# Side-chain swaps in a minibinder for a helix-turn-helix protein

The target is a helix-turn-helix DNA binding domain protein: MMIDPQTRSLTDAGFNLADKIDEWLDGHAGLHAPSTIARGVKANTVEVWQVLQWLEREVMVDADGNGRLRKYGARMSHCYAR

The starting design is an 86-residue helical minibinder: QLEEILREADARIREAVAALDDEDARIAEGAGSLEDFLFFLFKSKSGPARELSRFAHEEAGKLSPEEREELEAFVKERFLRILRRR

Modelled complex:
């Protein structure tokens, strides 16, 4: 289980997957479908999608697109560009 | 309760600041918003900074929206204050 339904926060497994997703996105420019990311990190697509939704809510990734077409990528922050 | 969470956050903040190298310190000080600061903590390769990020997100999930904002603001403000004094 990646998301704790009571707190709506990541479980330990969820945080571990989030780290893998974050690392993968940093190495692959642009926006990617959850299935593409799941293949890249060798994880279940539904679980990756759940963690991506958490990352988006916490503003840790960029996202664009509607519904099933929503794609995710590394967030750019101006503090790192300095 | 929020007061106890803030007390534990303070201890974790001190550990996280003590572990930062100069580049991370520069990045942290360059975060102009709470959102950018929380992103910095999440992305950090420092163990204590990552633990602080995990703690803050876990405790925020237990709090009302107002208490969550107070926790997150406390973490940013306290972190930067301690960082400037090291």
């Amino acid at each position: 289980m990646m998301i704790d339904p009571q707190t709506r926060s990541l479980t330990d497994a969820g945080f571990n997957l989030a780290d893998k997703i974050d690392e993968w996105l940093d190495g692959h420019a642009g926006l990617h479908a959850p299935s593409t990311i799941a293949r890249g990190v060798k994880a279940n697509t539904v679980e990756v999608w759940q963690v991506l939704q958490w990352l988006e809510r916490e503003v840790m990734v960029d996202a664009d697109g509607n519904g099933r077409l929503r794609k995710y990528g590394a967030r750019m922050s101006h503090c790192y560009a300095r | 309760q929020l007061e106890e969470i803030l007390r534990e956050a303070d201890a974790r903040i001190r550990e996280a600041v003590a572990a930062l190298d100069d580049e991370d310190a520069r990045i942290a000080e360059g975060a102009g918003s709470l959102e950018d600061f929380l992103f910095f903590l999440f992305k950090s390769k420092s163990g204590p900074a990552r633990e602080l990020s995990r703690f803050a997100h876990e405790e925020a999930g237990k709090l009302s929206p107002e208490e969550r904002e107070e926790l997150e603001a406390f973490v940013k403000e306290r972190f930067l204050r301690i960082l400037r004094r090291r």

The site on the target includes the acidic D12, D19, D22, D26 and E58, the nonpolar F15, W54, L55, V59 and M60, a loop around S9, and the tail from R75 to R82. The binder faces it mainly with helices 2, 3 and 4.

All structures and binding outcomes here come from computation, and none has been measured. Each trial makes one or two swaps in the reference, the best design up to that point. Swaps always name binder residues.

## Trial 1: F39Q/R54W

The binder's F39, on helix 3, nestles among target M60, R75, S77 and Y80. Its R54, on helix 4, forms a salt bridge with target D12 and lies against F15.

The double swap underperforms in silico, and the variant cannot be placed reliably on the target. Losing an aromatic ring at one position or a positive charge at the other could each be responsible.

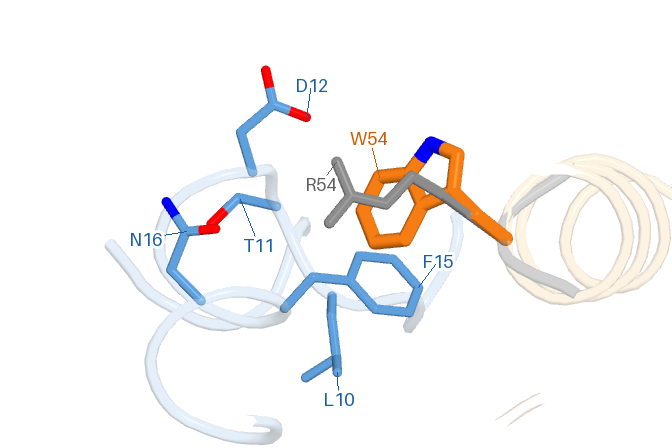
R54W, with the variant laid onto the earlier design's pose: the old side chain is gray, the new one orange, and target L10, T11, D12, F15 and N16 blue. The close-ups each come from a single predicted structure, whose polar contacts are dashed; the text follows the consensus of the predictions, so the two can differ.

## Trial 2: E51Q/E58Q

Both swaps turn a helix 4 glutamate into a neutral amide. Binder E51 has no lasting contact with the target, while binder E58 sits near the target's like-charged D12.

Predicted affinity increases sharply, and this becomes the reference. Q51 still has no partner, but Q58 hydrogen-bonds to target D12 and the L10 backbone and rests against F15. Trading repulsion for hydrogen bonds is the likely explanation, though Q51 may also help by reducing negative charge.

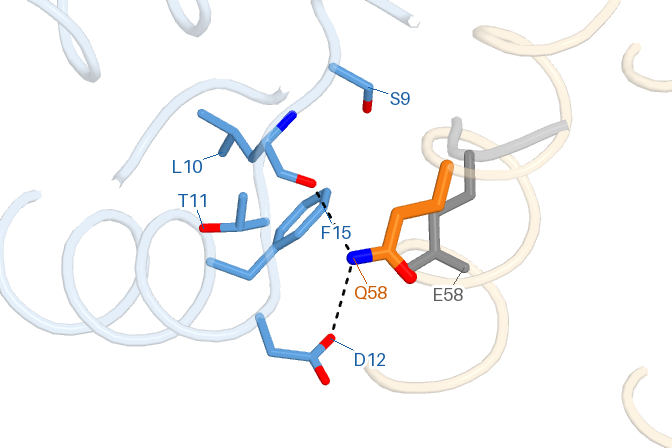
E58Q beside target S9, L10, T11, D12 and F15.

## Trial 3: K43R

K43, on binder helix 3, forms salt bridges with target D22 and D26 and leans against D22 and Y80.

The score is essentially unchanged, so lysine stays. Arginine keeps the same partners, suggesting that either long, positive side chain suits this acidic pair.

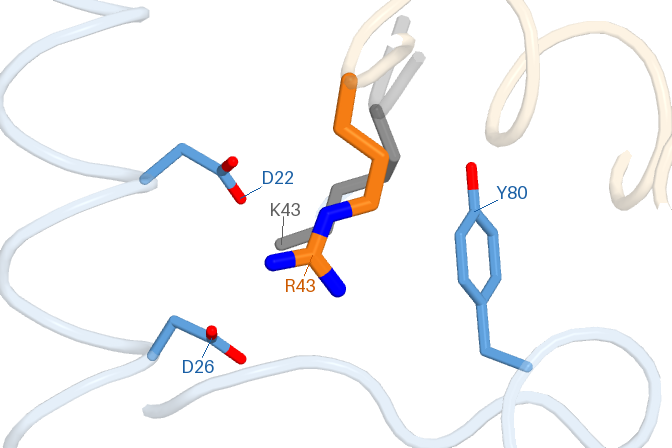
K43R with target D22, D26 and Y80.

## Trial 4: R54S

In the current reference, binder R54 pairs with target D12 and D19, hydrogen-bonds to N16 and lies across F15.

The serine variant is expected to be a much weaker binder and is dropped. No dependable binding arrangement emerges. Serine probably falls short in both reach and charge, since arginine can cover a ring with its stem while its tip engages acids.

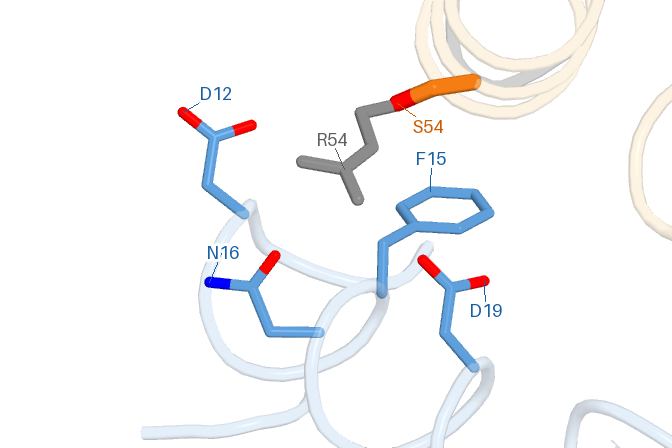
R54S, laid onto the earlier design's pose, near target D12, F15, N16 and D19.

## Trial 5: E35Q/G61M

Binder E35, on helix 3, touches target V59 and R75 and forms a salt bridge with the latter. G61, on helix 4, only grazes target T7.

This pair is far inferior by the score. Q35 gives up R75 and hydrogen-bonds to the backbone of target E58, while M61 presses against target S9. The binder also loses the hydrogen bond from its H57 to the S9 backbone and the bridge from its R54 to D12. Methionine may be crowding the target loop, but its effect is not isolated.

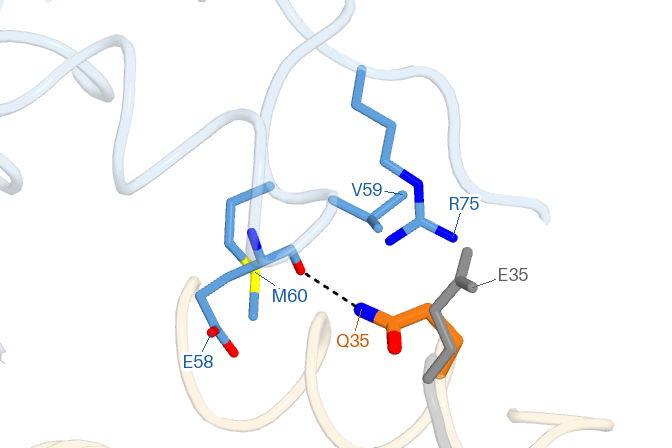
E35Q among target E58, V59, M60 and R75.

## Trial 6: H57F

H57, on binder helix 4, sits against target F15, W54 and E58 and makes a backbone hydrogen bond to S9.

Predicted binding holds level, and the swap is not kept. Phenylalanine preserves those contacts and adds target M60, while binder R54 loses its bridge to D12. The largely nonpolar patch seems to accept either ring.

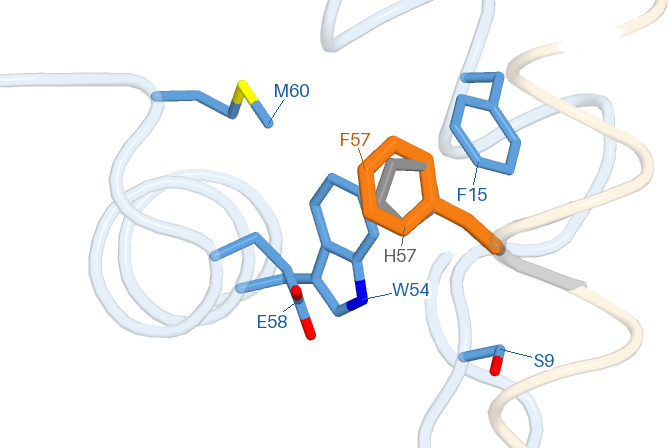
H57F against target S9, F15, W54, E58 and M60.

## Trial 7: G30R/H57F

The same H57F swap is now paired with one on binder helix 2, where G30 just brushes target C79.

The combination outperforms the reference in silico and replaces it. R30 lies along target C79 and R82 and hydrogen-bonds to the backbone of A81 and R82. F57 behaves as before. Because H57F alone was neutral, the gain probably comes from arginine, which is long enough to reach the backbone of the target's tail.

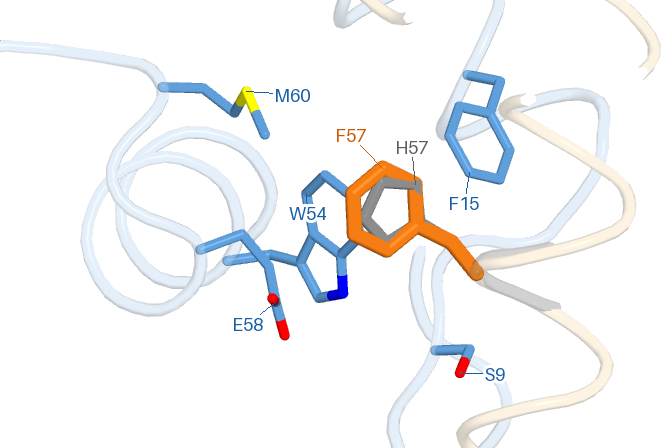
H57F, here in the double variant, with target S9, F15, W54, E58 and M60.

## Trial 8: K43Y

Binder K43 still rests against target D22 and bridges to D22 and D26.

Tyrosine is predicted to impair binding severely, so the reference stands. The position of this variant on the target is uncertain. Given that arginine was tolerated, losing the positive charge is a plausible cause, perhaps along with the awkward fit of a rigid ring.

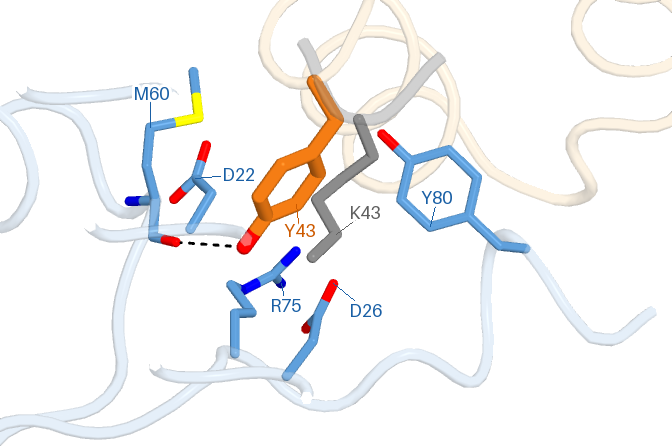
K43Y near target D22, D26, M60, R75 and Y80.

## Trial 9: G32D

G32 lies in the loop between binder helices 2 and 3 and has no consistent partner on the target.

The aspartate variant is superior by the score and is carried forward. D32 touches target H78 and hydrogen-bonds to it, while contact with target C79 passes from binder A31 to D36. A short hydrogen-bond acceptor appears well placed to give this loop another hold on the tail.

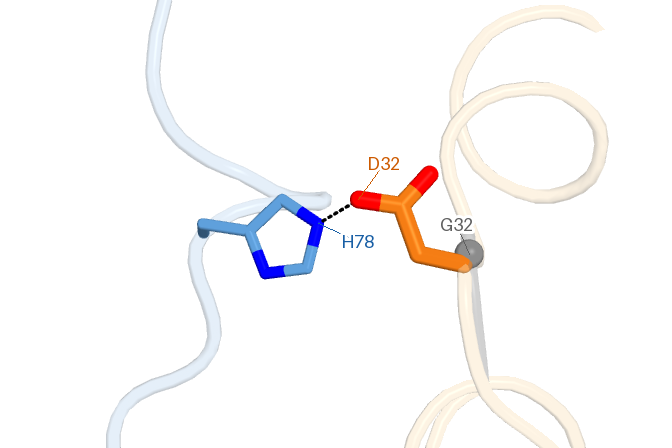
G32D next to target H78.

## Trial 10: R12K/R50K

Binder R12, on helix 1, makes no regular contact with the target. R50, on helix 4, forms a salt bridge with target D19.

Predicted affinity rises, and both lysines join the reference. K12 remains unengaged and K50 keeps the same bridge, so the contacts do not explain the gain.

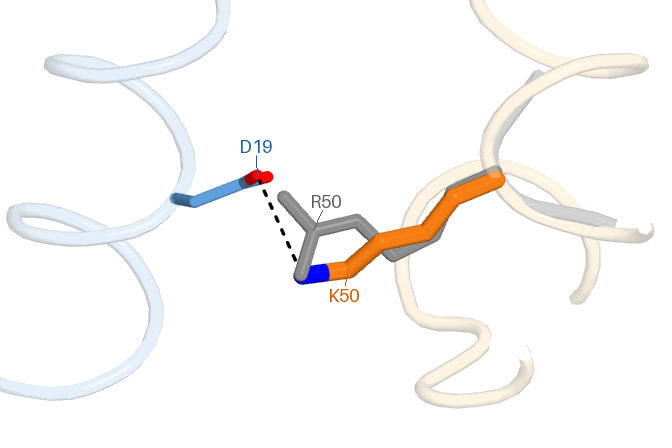
R50K facing target D19.

## Trial 11: D32N/Q58F

Binder D32 hydrogen-bonds to target H78. Binder Q58 hydrogen-bonds to target D12 and the L10 backbone while touching F15.

The variant is expected to bind more weakly and is set aside. N32 lets go of H78. F58 loses the glutamine's partners and instead meets target S9, with a backbone hydrogen bond. Either loss could matter: asparagine lacks aspartate's charge, and a phenyl ring cannot replace an amide's hydrogen bonds.

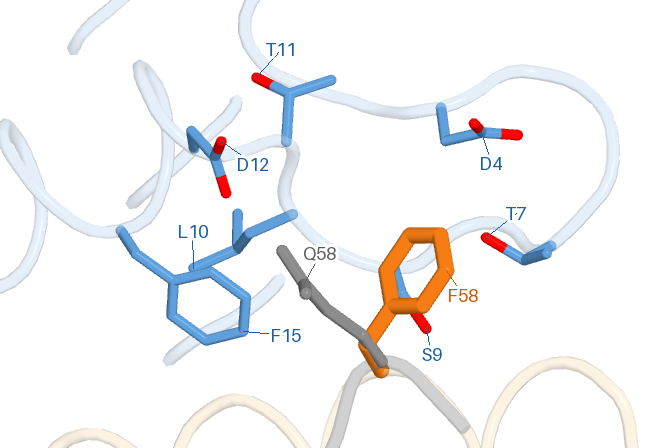
Q58F with target D4, T7, S9, L10, T11, D12 and F15.

## Trial 12: R30F/E35Q

Binder R30 now hydrogen-bonds to the backbone of target H78 and A81 and lies against C79. E35 touches target V59 and pairs with R75.

Predicted affinity decreases, and neither swap is kept. F30 contacts target C79 and R82 but makes no hydrogen bonds. Q35 again leaves R75, this time bonding to the backbone of target E58 and V59. Bulk alone may be insufficient at position 30, although the two effects cannot be separated.

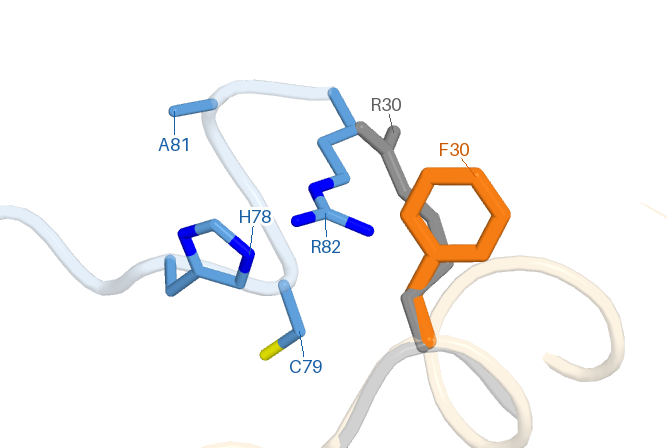
R30F beside target H78, C79, A81 and R82.

## Trial 13: K43Y

Tyrosine is tried on the updated reference, where binder K43 bridges to target D22 and D26 and also touches Y80.

The variant underperforms badly in silico. Y43 contacts target D22 and M60 and hydrogen-bonds to the M60 backbone, but both salt bridges are gone. Neighboring binder F42 shifts from target A18 and D22 toward F15 and W54. The new hydrogen bond seems a poor exchange for charge pairing and the original fit.

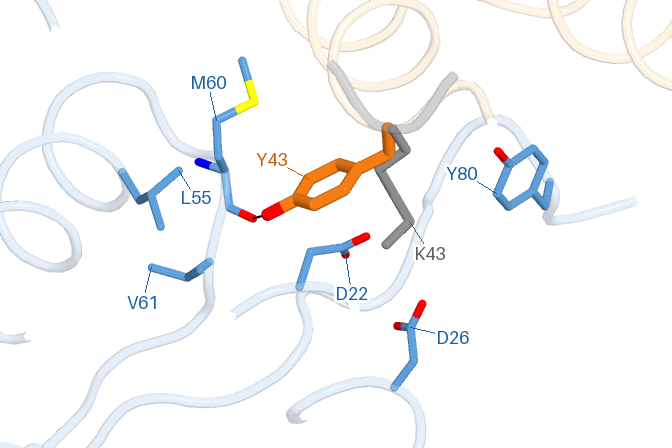
K43Y among target D22, D26, L55, M60, V61 and Y80.

## Trial 14: K43R/F57R

Binder K43 holds target D22 and D26, while F57 sits against target F15, W54, E58 and M60.

Together the swaps are predicted to impair binding greatly, and both are discarded. R43 retains the salt bridges. R57 gains one with target E58 but loses M60, and the adjacent binder Q58 loses its hydrogen bonds to L10 and D12. Since K43R was neutral on an earlier reference, F57R is the likelier cause. This patch appears to prefer a compact ring to a long, charged chain.

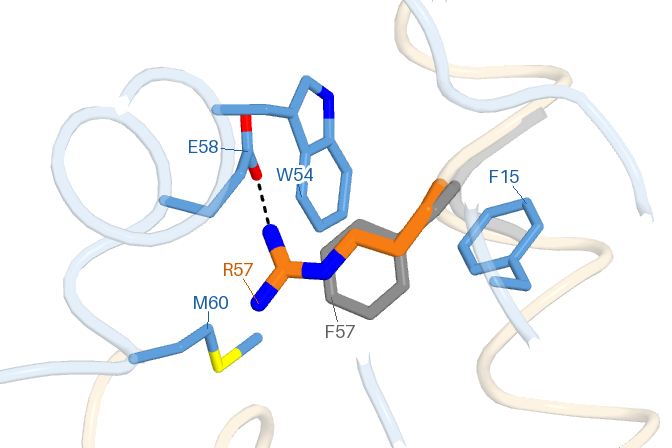
F57R with target F15, W54, E58 and M60.

## Trial 15: E35G

This swap removes the binder side chain that touches target V59 and forms a salt bridge with R75.

In silico the variant performs about as well as the reference, which keeps E35. Glycine only skims R75, so that bridge looks dispensable, perhaps because binder D36 also pairs with R75. Its loss alone is therefore unlikely to explain trials 5 and 12.

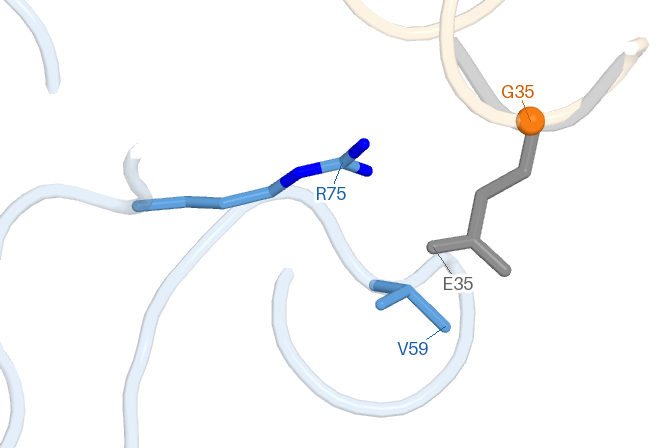
E35G near target V59 and R75.

## Trial 16: R30A/F40A

Binder R30 holds the backbone of target H78 and A81 and rests on C79. F40, on helix 3, has only a glancing contact with target Y80.

The result is far inferior by the score and is not retained. A30 scarcely reaches C79, A40 stays at the fringe of Y80, and binder D36 loses contact with C79. A looser grip on the tail is plausible, but F40 might also support the binder's own fold.

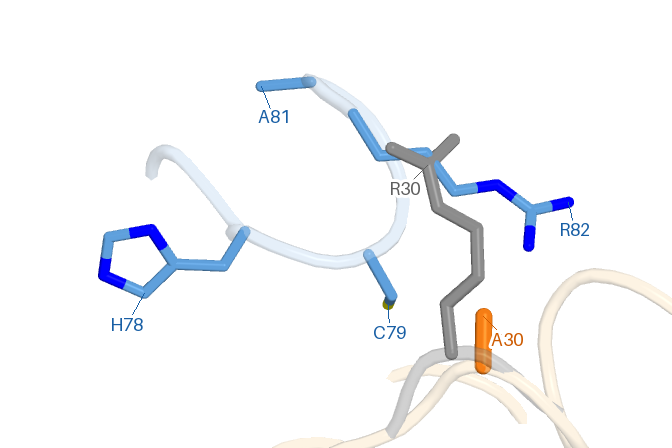
R30A with target H78, C79, A81 and R82.

## Trial 17: Q58V/R68H

Binder Q58 engages target L10, D12 and F15. R68, on binder helix 5, forms a salt bridge with the target's E58.

This variant is expected to be a weaker binder, leaving the reference unchanged. V58 keeps only F15, H68 finds no stable partner, and binder F57 loses its backbone hydrogen bond to target S9. Both swaps remove polar interactions, so either could account for the decline.

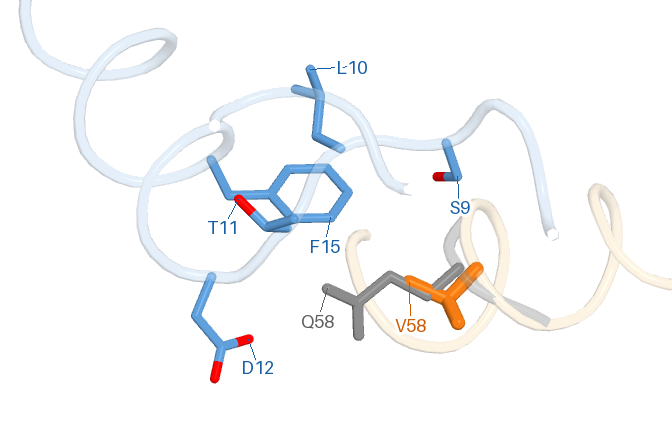
Q58V beside target S9, L10, T11, D12 and F15.

## The final design

The best design comes from trial 10 and carries R12K/G30R/G32D/R50K/E51Q/H57F/E58Q. It is far superior to the start by the score, and its interface is predicted with confidence.

Its sequence is: QLEEILREADAKIREAVAALDDEDARIAERADSLEDFLFFLFKSKSGPAKQLSRFAFQEAGKLSPEEREELEAFVKERFLRILRRR

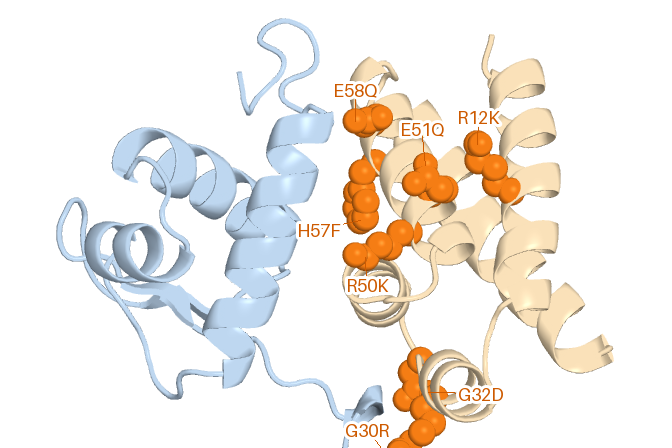
The final complex, with the target in pale blue, the binder in pale orange and side chains that differ from the start as orange spheres.

## What this target wants from a binder

The predictions favor long, positive side chains facing the target's acidic helix. Lysine or arginine at binder position 43 meets D22 and D26, and arginine at 54 spans F15, N16 and D19. Both are tested by single swaps, while lysine at 50, which pairs with D19, is favored only as part of a double swap. Near target D12, binder position 58 does best in silico with glutamine, a neutral side chain able to hydrogen-bond.

Rings cover the nonpolar surface. Binder position 57 accepts histidine or phenylalanine against target F15 and W54. Binder F39 and F42 flank target M60, though neither is tested alone. At the target's tail, the predictions favor arginine at binder position 30 for backbone hydrogen bonds and aspartate at 32 for H78. Binder E35 appears optional.

The clearest swaps to avoid, by these predictions, are tyrosine at binder position 43 and serine at 54. Paired swaps also argue, less directly, against an acid or a nonpolar residue at 58, arginine at 57, a bulky residue at 61, and giving up the arginine at 30.